Q: The target is a putative phage-associated protein from bacteria: MTTARDVAEYILQLADSEVSDNDVTNLKLQKLVYYVQGFHLAMFDKTVFSDPIAPWQYGPVVSELYHTYKENGGSVIKPTAEYTPTEAFSEEQENLIKEVFNVYGQFSAWKLRDMTHQELPWIEADELKLPEIKVETMRTFFKDHIN

The starting nanobody, numbered sequentially along its chain, is: QVQLQESGGGLVQAGGSLRLSCAASGSIYYIFYGGWYRQAPGKEREFVAGIGRLGRTDYADSVKGRFTISRDNAKNTVYLQMNSLKPEDTAVYYCAVRNSLTPNPNLYNEDDYDYWGQGTQVTVSS

Predicted starting complex, target first:
């Protein structure tokens, strides 16, 4: 199974290799990784990574992933040189990550945070003080988004 | 670049049936929503039917029970089965698709569709 870092590094490679103004910081990266998991659940009925997603006040965050990149502070993150993913993404997974990046990568970290705060997965976890955003709540919410 | 090709239109007697097809080609990964709109002479274009990625459908009241929208995701194709046709159904029928993950999409909002077909004429004689 791929990891949240595999998804993050793929996103960073997209941001670095494309002619675009989509600068990706740590908190923005967390939101993009979250949306990839959500739409992956909706499209393929399974997670792309098993890493838990926490309901931070800054929006959904994979805590271990945040700490991996925290030396960048608020600065733009470059992909890790010579990064080797745990396993290759399928073509369908790559296409989904690209689509999420194209659409959601246009928003600032602050805008993405605001969007997630208005959506049931984060709201439920915050209101119930859950340590993790529930995968099943994400599945239902994101299926409704594409249907 | 994505192109939509409608087919299946034509002349039919009242009470008859037609099946419209809308095939998407080009650089397209997904159709998230498919829709059919129609425009009769001298009238505004109106929503007919829409279908979400997972099969949720919606219909204009004037066609409920007579028209069925469906999709084949493997072929990137959207269909409209039109039964019990009436002269009032005479119009140019347009296919539309949304192939992006637009936040808060709306089946009824024409601006939420990324691509449109050129239209196919349906004429129902009395």
């Amino acid at each position: 199974m791929t990891t949240a870092r595999d998804v993050a590094e793929y996103i960073l490679q997209l941001a670095d290799s494309e002619v675009s103004d989509n600068d990706v910081t740590n908190l923005k990266l967390q939101k993009l990784v979250y949306y990839v998991q959500g739409f992956h659940l909706a499209m393929f009925d399974k997670t792309v990574f098993s890493d838990p997603i926490a309901p931070w006040q800054y929006g959904p965050v994979v805590s271990e992933l945040y700490h991996t990149y925290k030396e960048n502070g608020g600065s733009v993150i470059k992909p890790t040189a010579e990064y080797t993913p745990t396993e290759a993404f399928s073509e369908e997974q790559e296409n989904l990550i690209k689509e999420v990046f194209n659409v959601y990568g246009q928003f600032s970290a602050w805008k993405l945070r605001d969007m997630t705060h208005q959506e049931l997965p984060w709201i439920e976890a915050d209101e119930l003080k859950l340590p993790e955003i529930k995968v099943e709540t994400m599945r239902t919410f994101f299926k409704d988004h594409i249907n | 670049q994505v192109q939509l090709q409608e087919s299946g239109g034509g002349l039919v007697q009242a009470g008859g049936s037609l099946r419209l097809s809308c095939a998407a080609s080009g650089s397209i990964y997904y159709i998230f929503y498919g829709g059919w709109y129609r425009q009769a002479p001298g009238k505004e274009r109106e929503f007919v039917a829409g279908i979400g990625r997972l099969g949720r459908t919606d219909y204009a009241d004037s066609v409920k029970g007579r028209f069925t929208i469906s999709r084949d995701n493997a072929k990137n194709t959207v269909y409209l089965q039109m039964n019990s046709l009436k002269p009032e159904d005479t119009a140019v029928y347009y296919c539309a698709v949304r192939n992006s993950l637009t936040p808060n999409p709306n089946l009824y909002n024409e601006d939420d569709y990324d691509y449109w077909g050129q239209g196919t004429q349906v004429t129902v004689s009395s």

A: Every structure and binding outcome here comes from computation, not experiment.

Q: What happens with Y29T, R56Y and P103L?

A: The modelled interaction gets much weaker. The binder's Y29 originally rests against target N95, its R56 backbone hydrogen-bonds to target N147, and its P103 lies against target Y104 and F107. The variant has no reliable pose, so no swap can be singled out, and the starting design remains the running best.

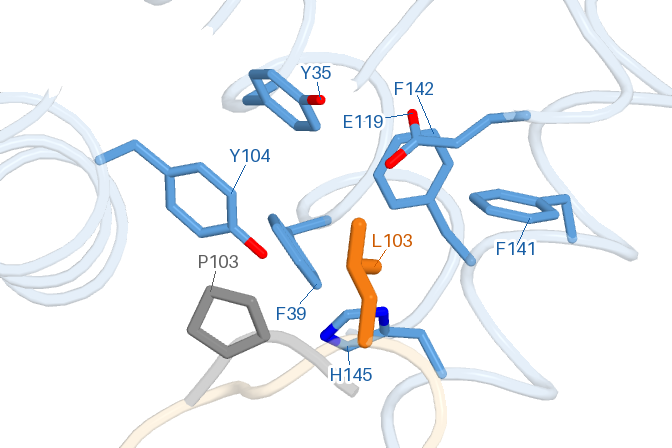
P103L overlaid on the earlier pose near target F39, Y104 and H145, with the old side chain gray, the new one orange and target residues blue. The close-ups each come from a single predicted structure, whose polar contacts are dashed; the discussion ignores those that don't recur across predictions.

Q: What about G55R with R56Y, in CDR2?

A: This is expected to be a far weaker binder, and it cannot be placed with confidence. Both original residues hydrogen-bond to target N147 through their backbones. Glycine permits bends that arginine resists, so the loop may be distorted, though R56Y could equally be responsible.

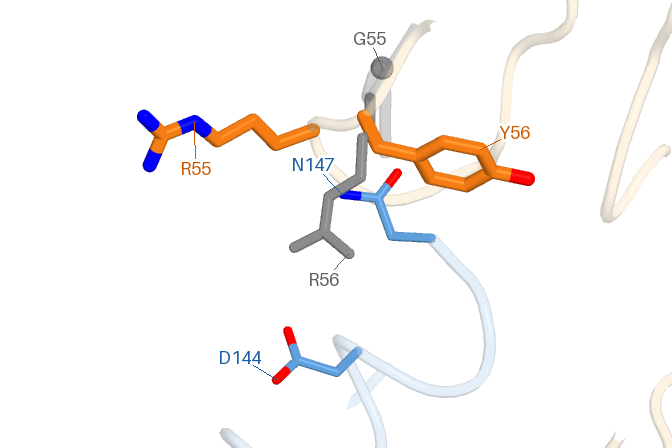
G55R and R56Y overlaid on the earlier pose beside target D144 and N147.

Q: How does S100N fare, in CDR3?

A: It is predicted to impair binding severely. The serine only grazes target E99 and V103, yet asparagine leaves no dependable pose. Such faint contacts do not explain the loss.

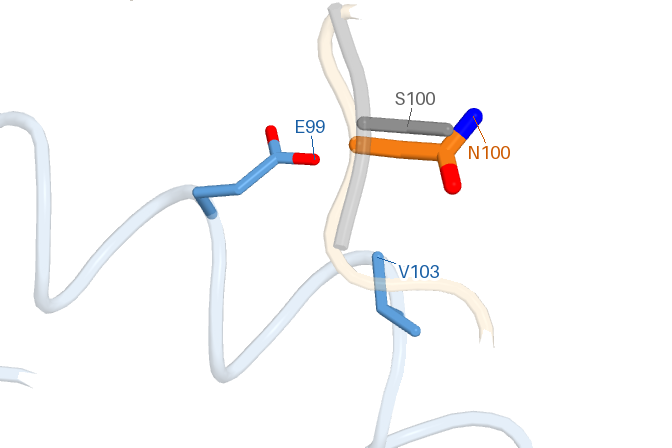
S100N beside target E99 and V103.

Q: And Y30F, F32M and S100D together?

A: The nanobody is predicted to bind much worse, with its placement uncertain. In the running best, CDR1's Y30 touches target M43 and N95 and hydrogen-bonds to the E92 backbone, while binder F32 meets target M43 and E99. Aspartate at 100 might repel target E99, but its effect is not isolated.

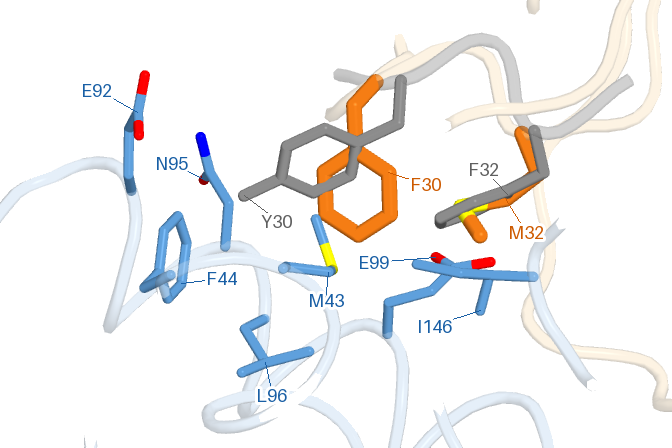
Y30F and F32M near target M43, E92, N95 and E99.

Q: What does Y29F with L54S do?

A: The modelled interaction weakens sharply, and no trustworthy pose emerges. Binder Y29, beside target N95, loses its hydroxyl. Binder L54, which lies against target K143, I146 and N147, becomes small and polar. Either swap could matter.

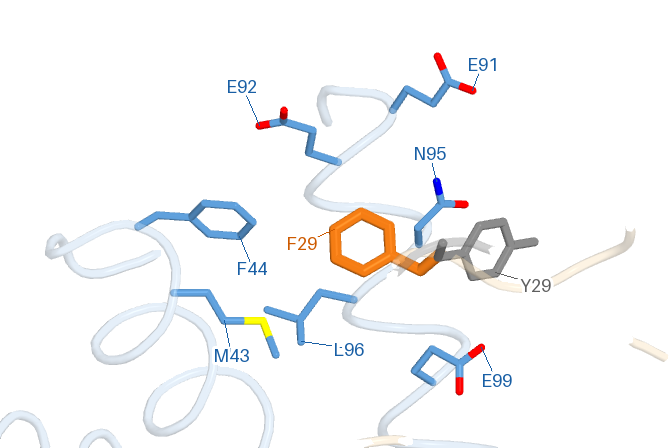
Y29F near target E92, N95 and E99.

Q: What comes of S100H?

A: It is predicted to improve binding. Where serine merely brushes the target, histidine leans against target E99 and hydrogen-bonds to it. Binder P103 also gains target V103, while binder Y33 loses H145 and I146. The ring may suit the glutamate in a way asparagine does not. S100H joins the running best.

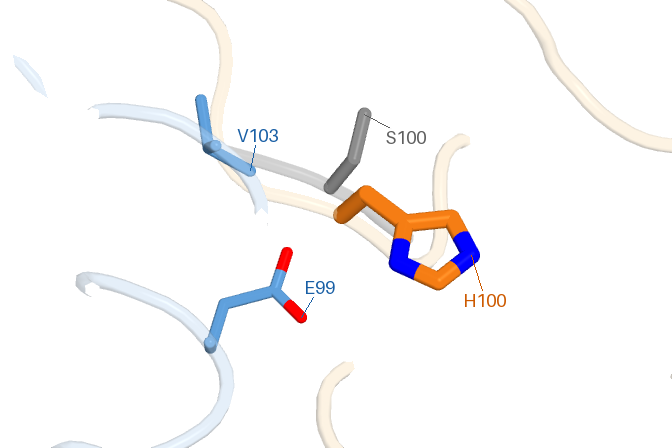
S100H beside target E99 and V103.

Q: How about N104R, further along CDR3?

A: The variant is expected to be a much weaker binder. Neither asparagine nor arginine keeps a steady contact with the target, so the contacts offer no explanation.

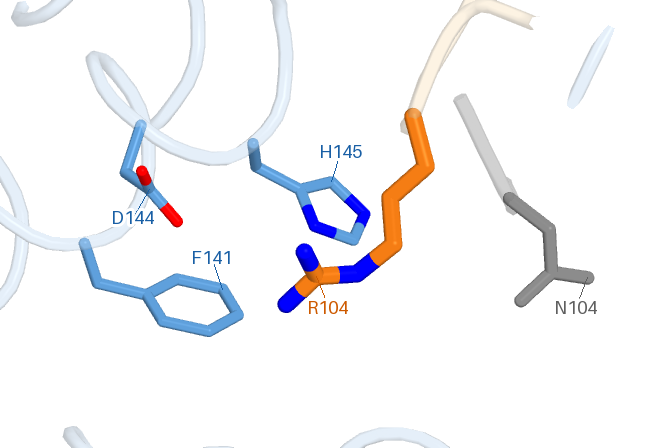
N104R near target F141, D144 and H145.

Q: What follows from Y29R with L101I?

A: The pair is predicted to bind worse. Arginine keeps the tyrosine's contact with target N95. Isoleucine retains the leucine's contacts with target F39, E99 and V103 and adds V100 and Y104, while binder Y33 regains its bond to the target H145 backbone. However, binder H100 loses its hydrogen bond to target E99, which may offset these gains. Neither swap is kept.

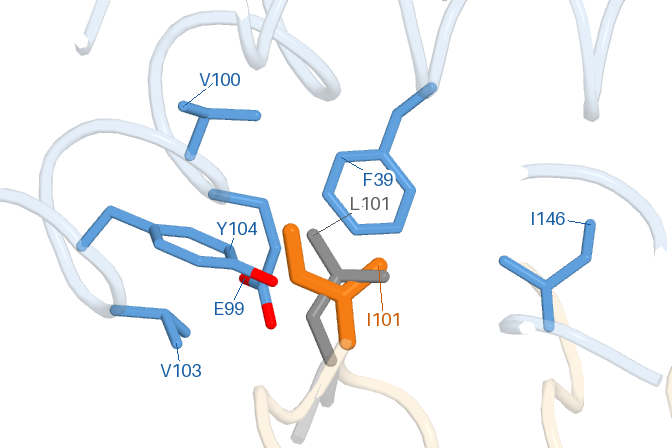
L101I among target F39, E99, V100, V103 and Y104.

Q: What about Y30F, R53Y and T102L?

A: The modelled interaction gets much stronger. Binder F30 gives up the bond to the target E92 backbone but nestles among M43, F44, N95 and L96, a largely nonpolar patch. Binder Y53 loses the arginine's backbone bond to target I146 but rests against both I146 and M43. Binder L102 keeps the threonine's backbone bond to target H145. Elsewhere, binder F32 picks up target E99 as H100 lets go of it. Better nonpolar packing is a plausible cause, though no swap alone can be credited. All three enter the running best.

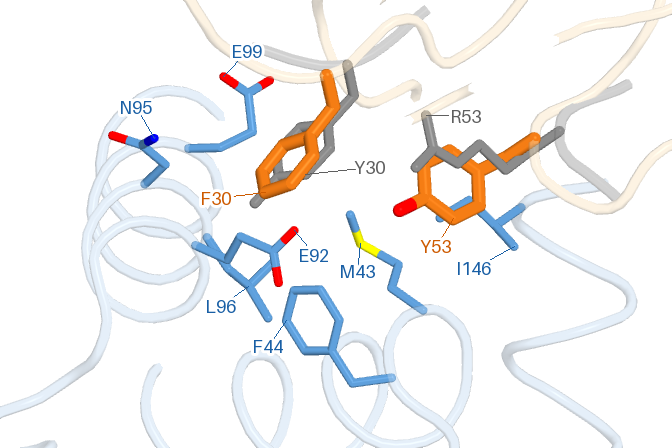
Y30F and R53Y near target M43, F44, L96 and I146.

Q: What is the effect of L54G?

A: Predicted binding is about the same. Glycine loses target K143 and only skims I146 and N147, and the backbone bonds from binder positions 54 and 55 to N147 disappear. These contacts seem dispensable here, though the running best keeps its leucine.

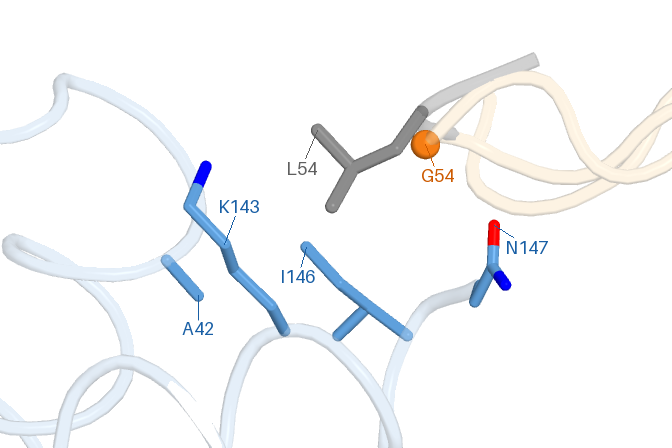
L54G beside target K143, I146 and N147.

Q: And P105V, in CDR3?

A: It is predicted to impair binding greatly. The proline sits against target H145, whereas the valine variant cannot be positioned reliably. Both are nonpolar, so proline's hold on the loop's shape may be what matters.

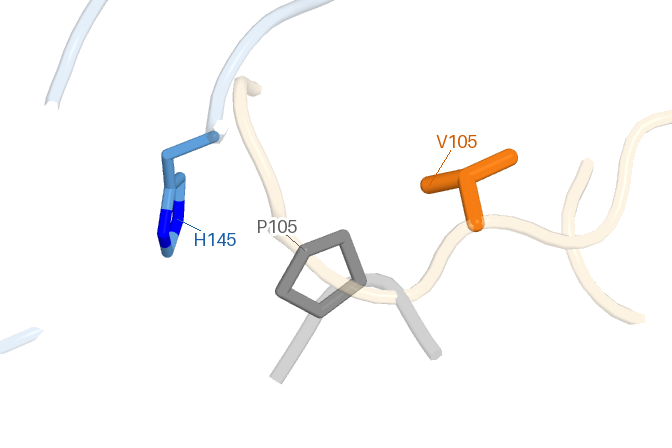
P105V overlaid on the earlier pose beside target H145.

Q: What does N104R do on the current running best?

A: Again, it is expected to be a far weaker binder. Unlike the asparagine, arginine now reaches the target, hydrogen-bonding to the D144 backbone and touching H145 and I146. Since it loses with or without contacts, the asparagine may be supporting CDR3's own structure.

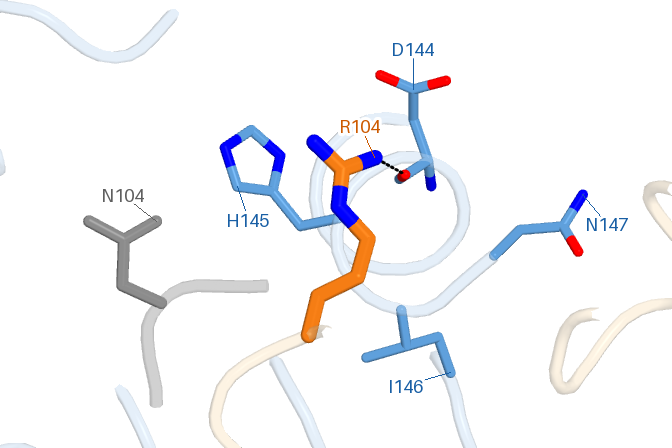
N104R near target D144, H145 and I146, with the old binder overlaid on the new pose.

Q: How does L54S fare alone?

A: The nanobody is predicted to bind far worse. Serine hydrogen-bonds to target N147 but loses the leucine's packing, and the pose moves. Backbone bonds from binder G55 and R56 to target N147, and from binder L102 to target H145, all break. Glycine is tolerated, so lost bulk is an unlikely sole cause; serine's own bond may favor a poorer arrangement.

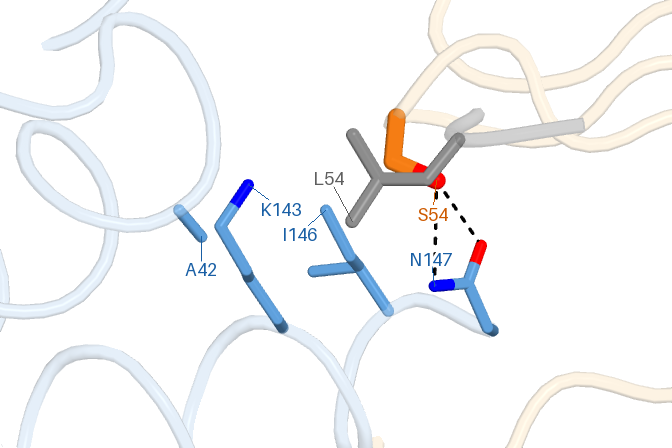
L54S beside target K143, I146 and N147.

Q: What if F30Y restores the tyrosine?

A: The modelled interaction gets weaker. Tyrosine hydrogen-bonds to the backbone at target E92 and L96 and still touches M43 and N95, but loses the phenylalanine's packing with F44 and L96. This isolates position 30, suggesting that the patch prefers a plain nonpolar ring. F30 stays.

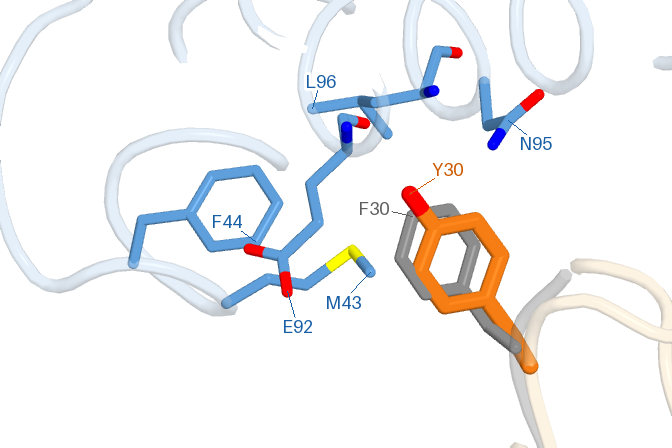
F30Y among target M43, F44, E92, N95 and L96.

Q: What about F32L, Y53F and L102Y?

A: Together they are predicted to impair binding heavily. Binder L32 keeps target I146 but trades M43 and E99 for F39. Binder F53 retains the tyrosine's contacts and adds a backbone bond to target I146, while binder Y102 loses the bond to target H145. The binder shifts, its F30 leaving target F44 and its P103 leaving target V103 and Y104. The swaps' separate effects are unknown.

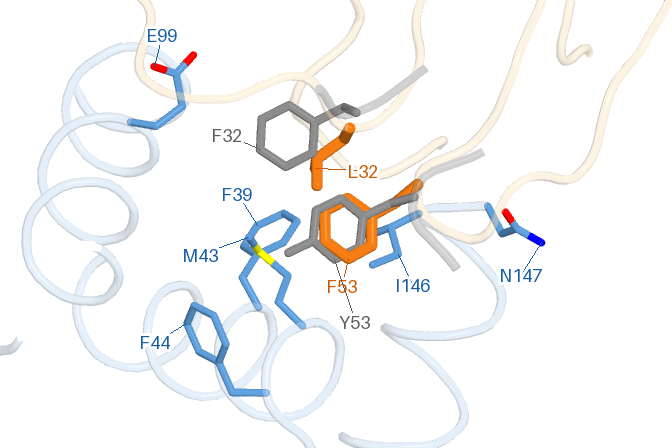
Y53F and F32L near target F39, M43, E99 and I146.

Q: And Y53W with P103R?

A: This is expected to be a much weaker binder. Binder Y53 covers target M43 and I146, and binder P103 meets target V103, Y104 and F107, but neither replacement holds a lasting contact. The pose changes, pulling binder F32 off target E99 and binder L54 off target N147. Tryptophan may be too large, or arginine ill-suited to the nonpolar surface.

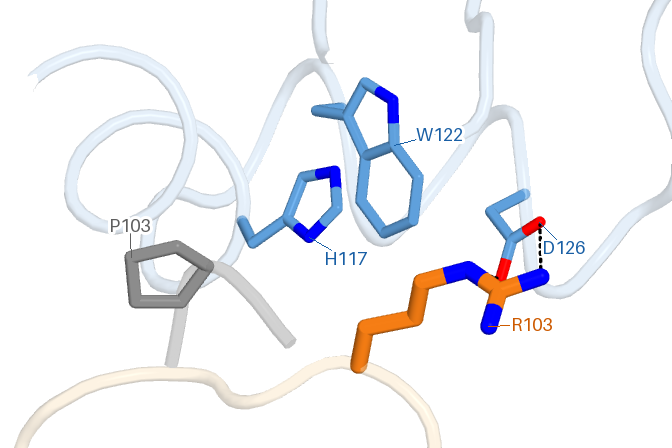
P103R near target H117, W122 and D126, with the old binder overlaid on the new pose.

Q: What happens with N99A and L102V, both in CDR3?

A: The nanobody is predicted to bind better. Alanine, like asparagine, hardly reaches target E99, and valine keeps the backbone bond to target H145. The changes lie elsewhere: binder Y29 gains target K98 and E99, and binder H100 recovers its bond to E99, while CDR2's backbone bonds to target N147 vanish. The smaller side chains may let the loop settle differently. Both swaps join the running best.

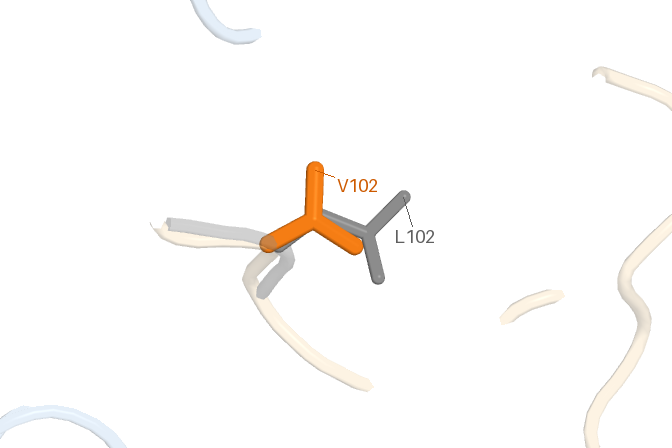
L102V, with no target residue close enough to be drawn.

Q: What does L101P do?

A: The modelled interaction becomes far weaker. Proline still touches target F39 and E99, but exchanges Y104 for V103 and, lacking a backbone NH, loses the hydrogen bond to E99. Binder Y29 also leaves target E99. New CDR2 backbone bonds to target I146 and N147 apparently do not compensate.

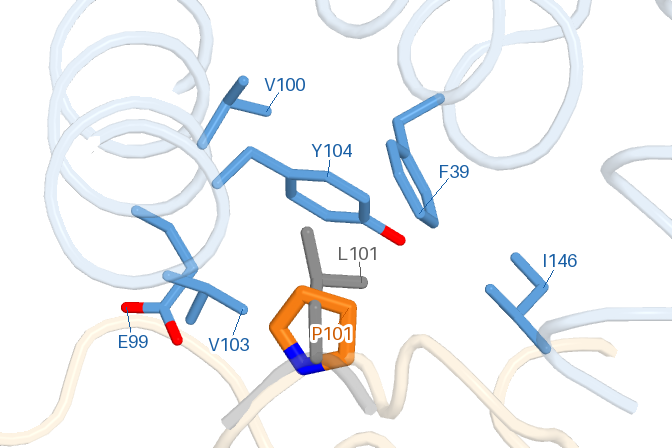
L101P among target F39, E99, V103 and Y104.

Q: Which design is best overall?

A: The one carrying Y30F, R53Y, N99A, S100H and T102V is expected to be a far stronger binder than the start, with a confidently modelled interface: QVQLQESGGGLVQAGGSLRLSCAASGSIYFIFYGGWYRQAPGKEREFVAGIGYLGRTDYADSVKGRFTISRDNAKNTVYLQMNSLKPEDTAVYYCAVRAHLVPNPNLYNEDDYDYWGQGTQVTVSS

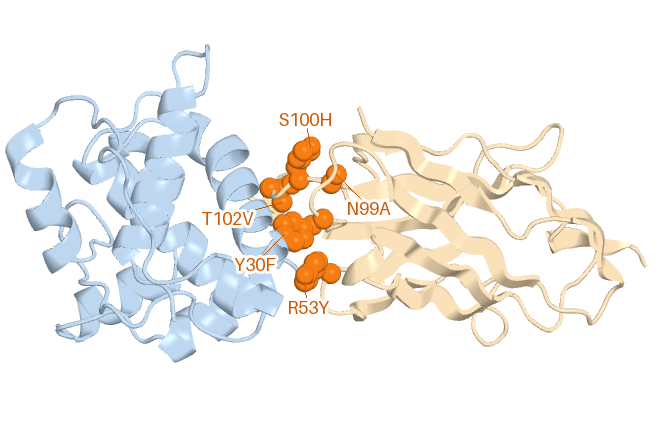
The whole final complex, with the target pale blue, the binder pale orange and side chains that differ from the start as orange spheres.

Q: What does this target want from a binder?

A: The predictions favor nonpolar rings around target M43, especially phenylalanine at binder position 30, reaching target F44 and L96. Binder F32 and Y53 share that surface, with Y29 alongside, though none is tested alone.

In CDR3, they favor histidine at 100 and leucine at 101, both hydrogen-bonding to target E99, with the leucine also against target F39 and Y104. Binder P103 covers target V103, Y104 and F107, and binder P105 meets target H145. Alanine at 99 and valine at 102 are favored as a pair.

They disfavor serine at binder position 54, asparagine at 100, proline at 101, arginine at 104 and valine at 105. CDR2's backbone bonds to target N147 appear expendable, and extra contacts alone do not ensure better predicted binding.